Target, a DUF3592 domain-containing protein from Sphingobacteriaceae: MSKKRKRGGDPIFGNWKIHLGTILILFLVGRFIYGASEKTIENYRLANNGKLSNGIVTSRMKVGGKGTISIEYSFQVNHVKYIGQTTNEGYEIGDSLYVIYLPKKPMINRSYTFIKKNYTTHIAP

Starting design, a three-helix minibinder of 65 residues: EEFDQEELLYKFFSKLFKTISYYRSGGGGEALLDFFAIFFDDNYYNKLEDALSNFFFRLFFRERQ

Modelled complex:
């Protein structure tokens, strides 16, 4: 307990590795921020230009440390099956829900209730 | 709900700052690996991304006309 580990105090090569590790962390966080920004734009486009389809809940699972319930659903566009996810909605497996998707990229989709609640402030269909 | 998402973001950024501080103080690479694991837990990472996305929308788009 009384032993103290000396930290790298030499600013020559030790600090280089410290700076590189720090930059790597920041790069990963930057990618995270970029991805979230991209998702925000997707959700905005869904609210303004999305189309509705009927989806069916296919899976329900607990995720994360807070006991959040994740709902997986499927729907079809032009005979192609797509999958999406939503959370904190009271659906059971086999339930139907409205899914809003981008016509050009139906892999980009969300629950209609989620978009209506969170991304439409007086954006009426 | 949205409160859970804000708590999730605060936990993430708190862990980020603690990890950077520990690593820059000469700590071992174990802290980096623990932080990197967040990016490989798809369910947790997706929840973080949704939380930040909702925050960005509230900040930049919800009050626009």
């Amino acid at each position: 307990m009384s032993k103290k580990r000396k930290r790298g105090g030499d600013p020559i090569f030790g600090n280089w590795k410290i700076h590189l590790g720090t930059i790597l962390i920041l790069f990963l966080v930057g990618r995270f921020i970029y991805g979230a920004s991209e998702k925000t734009i997707e959700n905005y486009r869904l609210a303004n230009n999305g189309k509705l389809s009927n989806g069916i809940v296919t899976s329900r699972m607990k995720v994360g440390g807070k006991g959040t319930i994740s709902i997986e659903y499927s729907f079809q566009v032009n005979h192609v099956k797509y999958i999406g996810q939503t959370t904190n909605e009271g659906y059971e497996i086999g339930d139907s829900l409205y899914v809003i998707y981008l016509p050009k990229k139906p892999m980009i989709n969300r629950s209609y209730t989620f978009i209506k609640k969170n991304y439409t402030t007086h954006i009426a269909p | 709900e949205e409160f859970d998402q804000e708590e999730l973001l605060y936990k993430f950024f708190s862990k980020l700052f603690k990890t950077i501080s520990y690593y820059r103080s000469g700590g071992g690479g174990e802290a980096l690996l623990d932080f990197f694991a967040i990016f490989f837990d798809d369910n947790y990472y997706n929840k973080l991304e949704d939380a930040l996305s909702n925050f960005f929308f509230r900040l930049f788009f919800r009050e626009r006309q």

The site is a largely hydrophobic helical stretch of the target, from Lys17 to Tyr44, with nearby residues including Val63, Asn118 and Tyr119. Binder helices 1 and 2 cover the early part of this stretch, and helix 3 takes over around target Phe32. All structures and outcomes here are computed predictions, not experimental measurements. Each mutant is compared with the parent, the best design so far, and replaces it only by improving on it.

The predicted affinity of the Arg24Gly/Phe39Asp mutant comes out behind the parent's. In the parent, Arg24 rests on target Ile18 and hydrogen-bonds to His19 and Thr22, while binder Phe39 covers target Leu28. The mutant has no reliable pose. Glycine removes a bonding side chain and aspartate brings charge to a nonpolar patch, so either could be responsible.

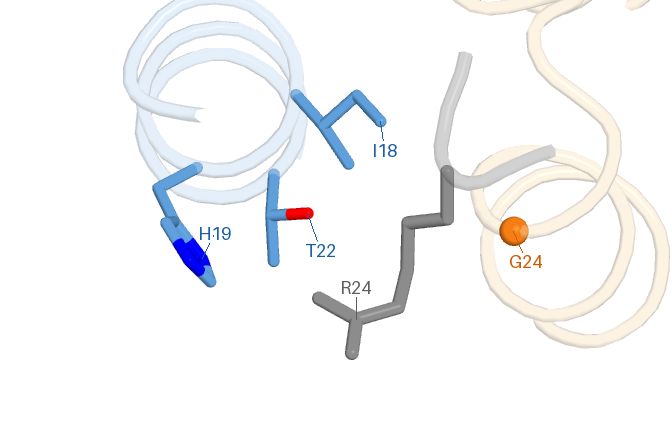
Arg24Gly, with the old side chain gray, the new one orange, and target Ile18, His19 and Thr22 blue. The close-ups each come from a single predicted structure, whose polar contacts are dashed; the text counts only contacts that most of the models share.

Phe61Ile is predicted to be as effective a binder as the parent. Isoleucine keeps the contact with target Tyr44 and gives up Thr40, suggesting that a smaller hydrophobic group suffices at this end of helix 3. The parent keeps Phe61.

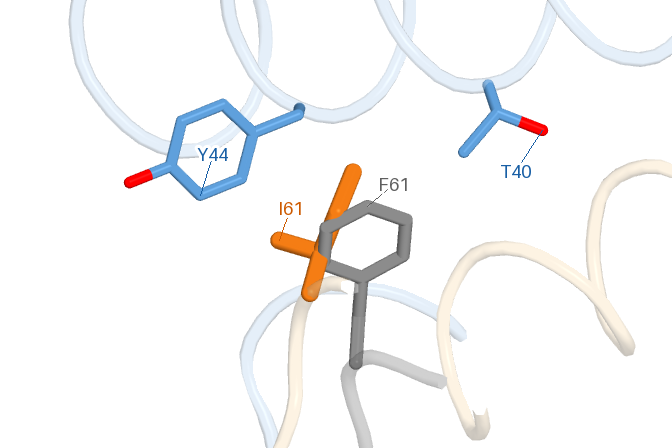
Phe61Ile beside target Thr40 and Tyr44.

Leu52Val with Phe57Leu is modelled as a probable impairment. On the parent's helix 3, Leu52 sits among target Phe32, Ile33 and Ala36, and Phe57 meets target Thr40, Asn118 and Tyr119. The smaller replacements may fall short of these surfaces, though the mutant cannot be placed with confidence.

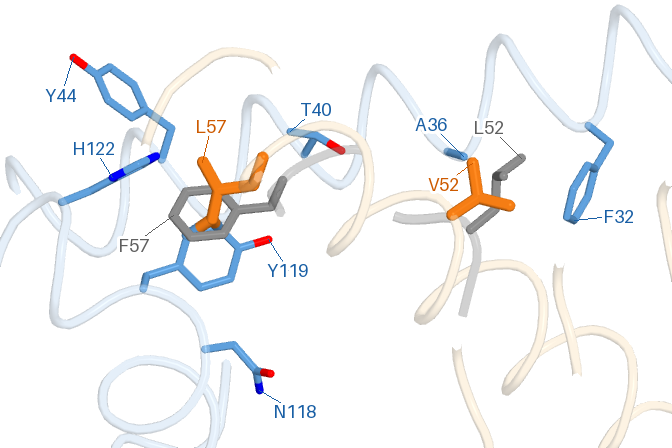
Leu52Val and Phe57Leu near target Phe32, Ala36, Thr40, Asn118 and Tyr119.

The computed interaction between the target and the Leu32Tyr/Phe61Tyr mutant suffers. The parent's Leu32, on helix 2, touches target Ile25, and its Phe61 touches target Thr40 and Tyr44. Extra bulk at position 32 or a buried hydroxyl at either site could be costly, but no dependable pose shows which.

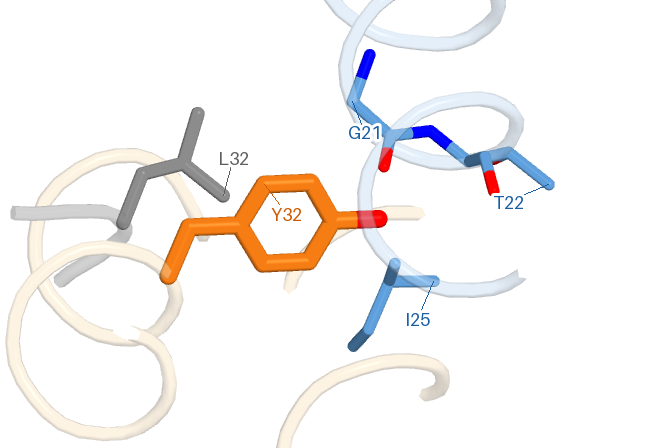
Leu32Tyr beside target Gly21, Thr22 and Ile25.

With Leu52Val and Asn54Thr in place, the binder is expected to underperform the parent. Its pose is uncertain. The substitutions put at risk both the packing around target Phe32 and the hydrogen bond from binder Asn54 to target Tyr119, and two beta-branched residues may also weaken helix 3.

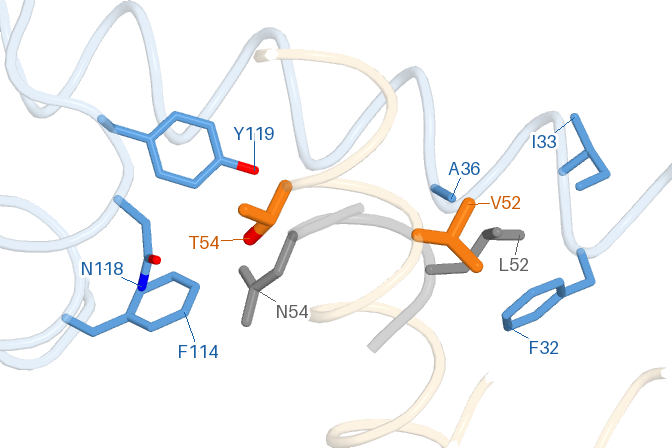
Leu52Val and Asn54Thr near target Phe32, Ile33, Ala36 and Tyr119.

Against the parent, Arg24Leu with Arg62Lys likely ties on predicted binding. Leu24 loses the hydrogen bonds of helix 1's arginine and only grazes target Thr22, while binder position 62 has no lasting contact either way. Those bonds appear dispensable, so the earlier Arg24Gly/Phe39Asp setback may owe more to glycine's flexibility or to the aspartate.

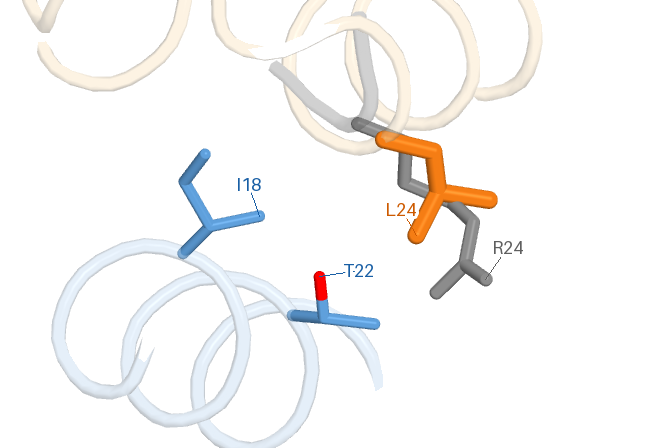
Arg24Leu near target Ile18 and Thr22, with the old binder overlaid on the new pose.

The predicted affinity of Phe57Val alone falls behind the parent's. No trustworthy pose emerges, but valine probably cannot span target Thr40, Asn118 and Tyr119 as the ring does.

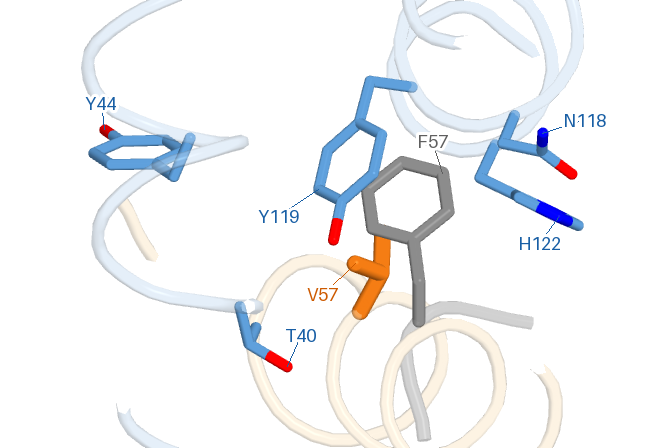
Phe57Val among target Thr40, Tyr44, Asn118 and Tyr119.

The mutant carrying Glu1Asp, Phe35Tyr, Leu52Val and Arg62Leu is predicted to be a weaker binder, and its placement is unresolved. The parent's positions 1 and 62 make no steady contact, so suspicion falls on the shortened residue 52 and on Tyr35, which adds a hydroxyl where helix 2 meets target Ile25 and Val29. Leu52Val keeps appearing in weaker predictions, though never alone.

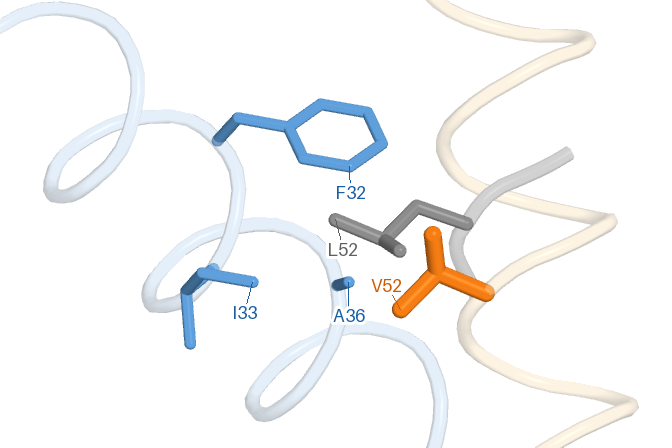
Leu52Val beside target Phe32, Ile33 and Ala36.

Lys47Glu is modelled as a probable improvement. On helix 3, lysine only brushes target Thr68, whereas glutamate settles against it. A shorter, acidic side chain may suit this polar strand, which lies close to target Lys66. Glu47 is carried forward.

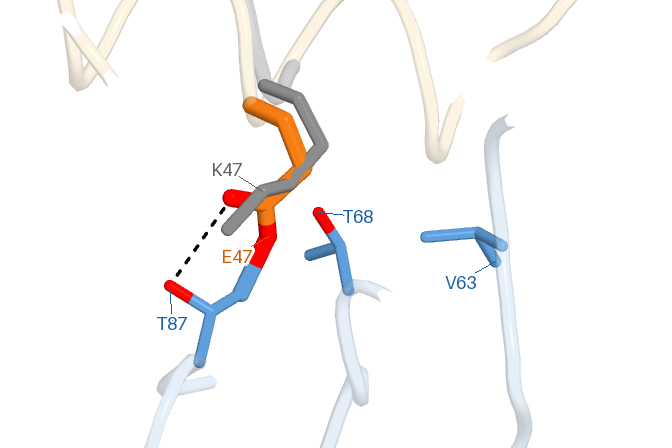
Lys47Glu near target Val63, Thr68 and Thr87.

With Phe57Val on this new parent, the computed interaction again suffers. Valine keeps target Tyr119 but loses Asn118. Binder Ser53 and Asn54 each lose a hydrogen bond to target Tyr119, and binder Glu49 leaves target Ala36, suggesting that the ring helps seat much of helix 3.

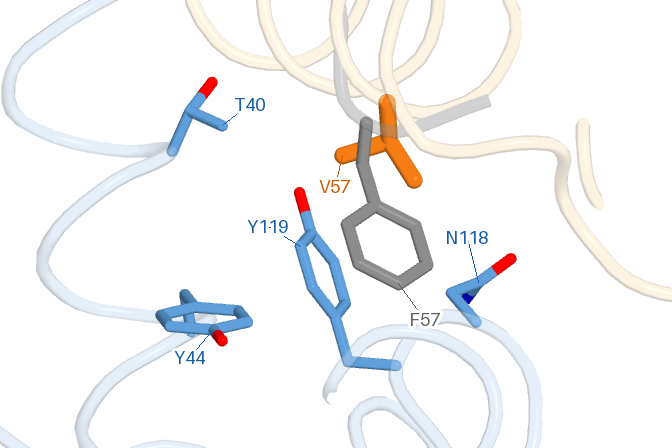
Phe57Val with target Thr40, Tyr44, Asn118 and Tyr119.

With Leu48Arg and Glu49Gln in place, the binder is predicted to outperform the parent. Binder residue 48 lies on target Phe32 before and after. Gln49 trades a salt bridge with target Lys39 for a hydrogen bond, and now both touches target Phe32 and bonds to its backbone. An amide can donate to a backbone carbonyl as a carboxylate cannot, which may explain the gain. Binder Tyr23 and Phe35 also add contacts, and both substitutions are kept.

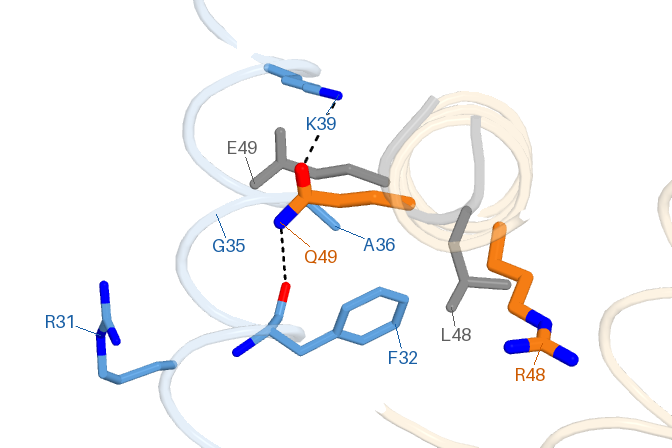
Leu48Arg and Glu49Gln near target Phe32, Gly35, Ala36 and Lys39.

Against the parent, Arg24Tyr, Tyr44Phe, Tyr45Phe and Leu52Phe together likely lose on predicted binding, and by a wide margin. The parent's Arg24 bonds to target Thr22, its Tyr44 lies on target Lys66, and its Tyr45 and Leu52 both touch target Phe32. A ring at position 52 may overcrowd that patch, but with no credible pose the four substitutions cannot be disentangled.

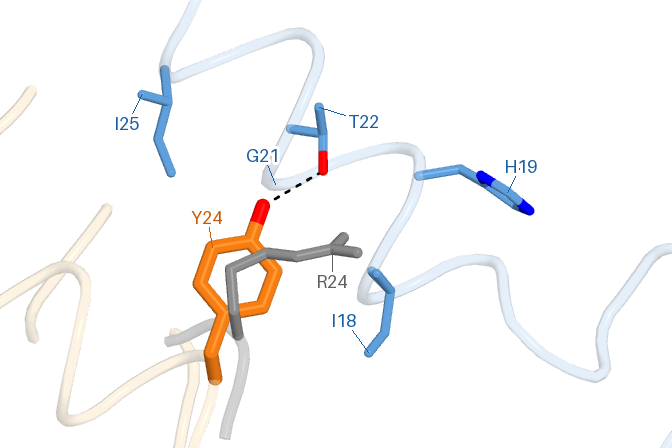
Arg24Tyr near target Ile18, His19, Thr22 and Ile25.

The predicted affinity of the mutant with Gln5Asp, Ile20Leu, Arg48Leu and Ser53Ala comes out ahead. Asp5 makes no steady contact, Leu20 stays on target Ile25, and the restored Leu48 stays on target Phe32. Ala53 sheds serine's side-chain hydrogen bonds, keeps its backbone bonds to target Thr40 and Tyr119, and touches target Lys39 as well as Ala36. Alanine's preference for helices may help, although contacts also shift along helices 1 and 2 and no substitution is isolated. All four are carried forward.

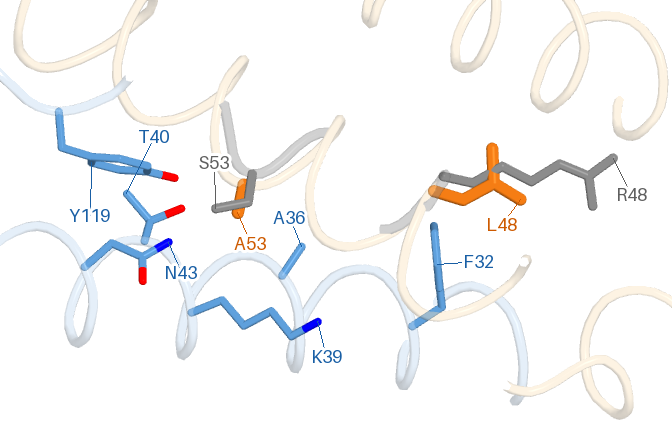
Ser53Ala and Arg48Leu near target Phe32, Ala36, Lys39, Thr40 and Tyr119.

Arg24Tyr, Ile38Lys, Gln49Glu and Leu52Phe together are predicted to make a far weaker binder, with no reliable pose. The parent's Ile38 has no steady target contact, while reverting its Gln49 would remove the donor to the backbone of target Phe32. Arg24Tyr and Leu52Phe are shared with the previous large loss, which casts suspicion on the pair without separating them.

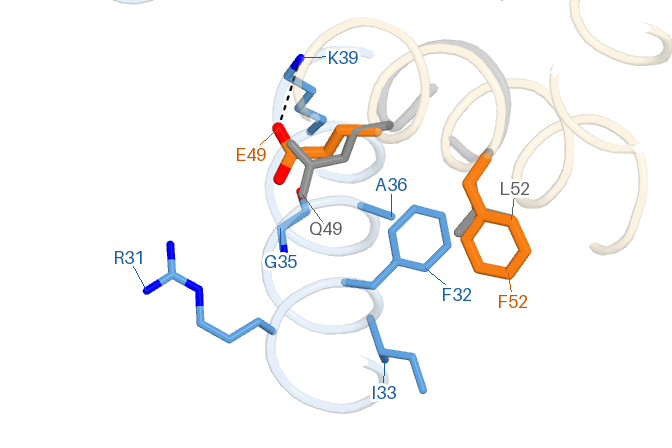
Gln49Glu and Leu52Phe near target Phe32, Ile33, Ala36 and Lys39.

Glu1Tyr with Phe57Val is modelled as a probable impairment, and a large one. The binder's first residue loses a salt bridge to target Lys117. Val57 touches target Thr40 and Tyr119 but gives up Tyr44 and Asn118, and binder Ala53 and Asn54 lose their backbone bonds to target Tyr119. A few new contacts elsewhere apparently do not compensate. The pattern resembles Phe57Val alone, though Tyr1 may contribute.

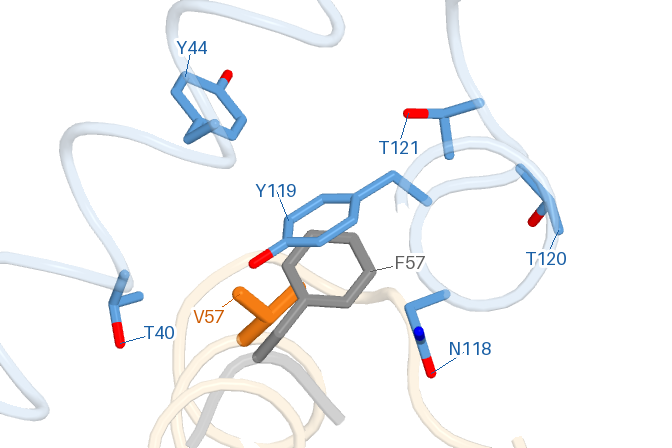
Phe57Val beside target Thr40, Tyr44 and Asn118 through Thr121.

The computed interaction between the target and the Glu1Asp/Gly29Glu mutant benefits. Neither new residue holds a target contact, the salt bridge to target Lys117 goes, and binder Asp50 gains target Phe114. These contacts do not readily explain the result; replacing a glycine may steady helix 2. Both substitutions are kept.

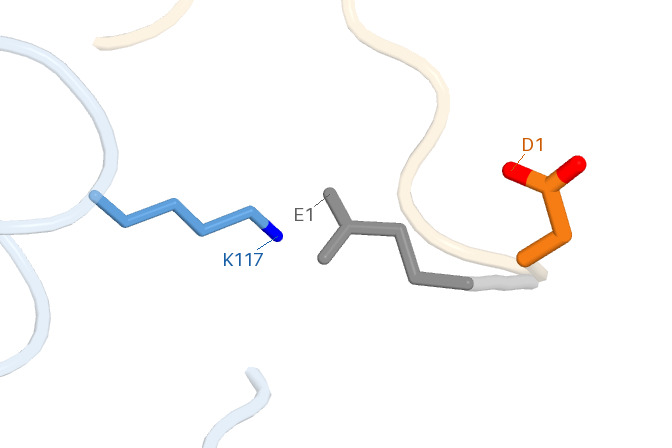
Glu1Asp with target Lys117.

With Phe36Ile in place, the binder is expected to match the parent. Isoleucine on helix 2 keeps target Leu24 and Leu28 but loses Ile25, while binder Phe39 picks up target Phe32. Hydrophobic character seems to matter more here than a ring. The parent is retained.

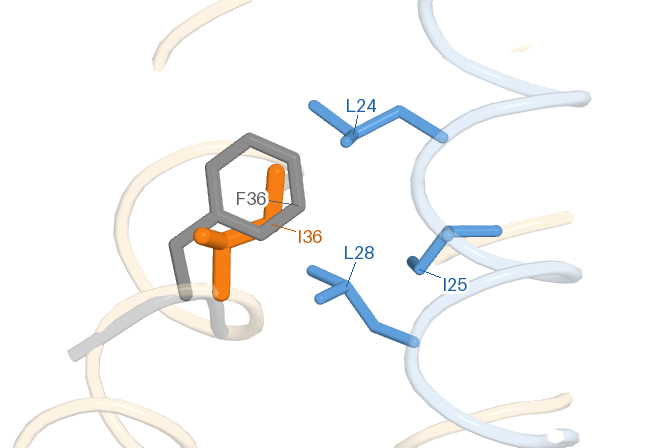
Phe36Ile beside target Leu24, Ile25 and Leu28.

The best design carries Glu1Asp, Gln5Asp, Ile20Leu, Gly29Glu, Lys47Glu, Glu49Gln and Ser53Ala. It has a confidently modelled interface and is predicted to bind far better than the start.

Final sequence: DEFDDEELLYKFFSKLFKTLSYYRSGGGEEALLDFFAIFFDDNYYNELQDALANFFFRLFFRERQ

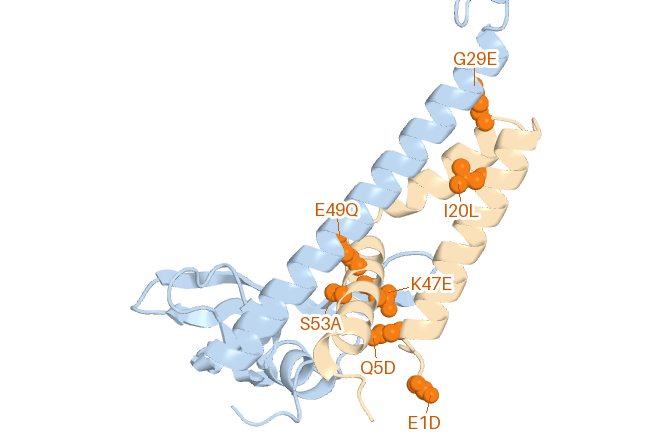
The final complex, with the target pale blue, the binder pale orange, and side chains that differ from the start as orange spheres.

For this target, the predictions favor a broad hydrophobic face. Binder Leu16, Leu20, Leu32, Phe35, Phe36 and Phe39 cover the target from Leu24 to Val29, while binder Phe12, Tyr45, Leu48, Leu52 and Phe56 surround target Phe32, Ile33 and Ala36. The clearest preferences, each tested alone, are phenylalanine over valine at binder position 57, against target Asn118 and Tyr119, and glutamate over lysine at 47, which in the final model hydrogen-bonds to target Thr68 and Asn88. Combined substitutions more tentatively support an amide at 49, leucine at 52, alanine at 53 and a helix-friendly residue at 29. Positions 36 and 61 accept isoleucine, and 24 appears to accept leucine.

The predictions argue against shrinking binder residue 57. With less certainty, they also disfavor valine or phenylalanine at 52, glycine or tyrosine at 24, and new hydroxyls or charges on the nonpolar face of helix 2.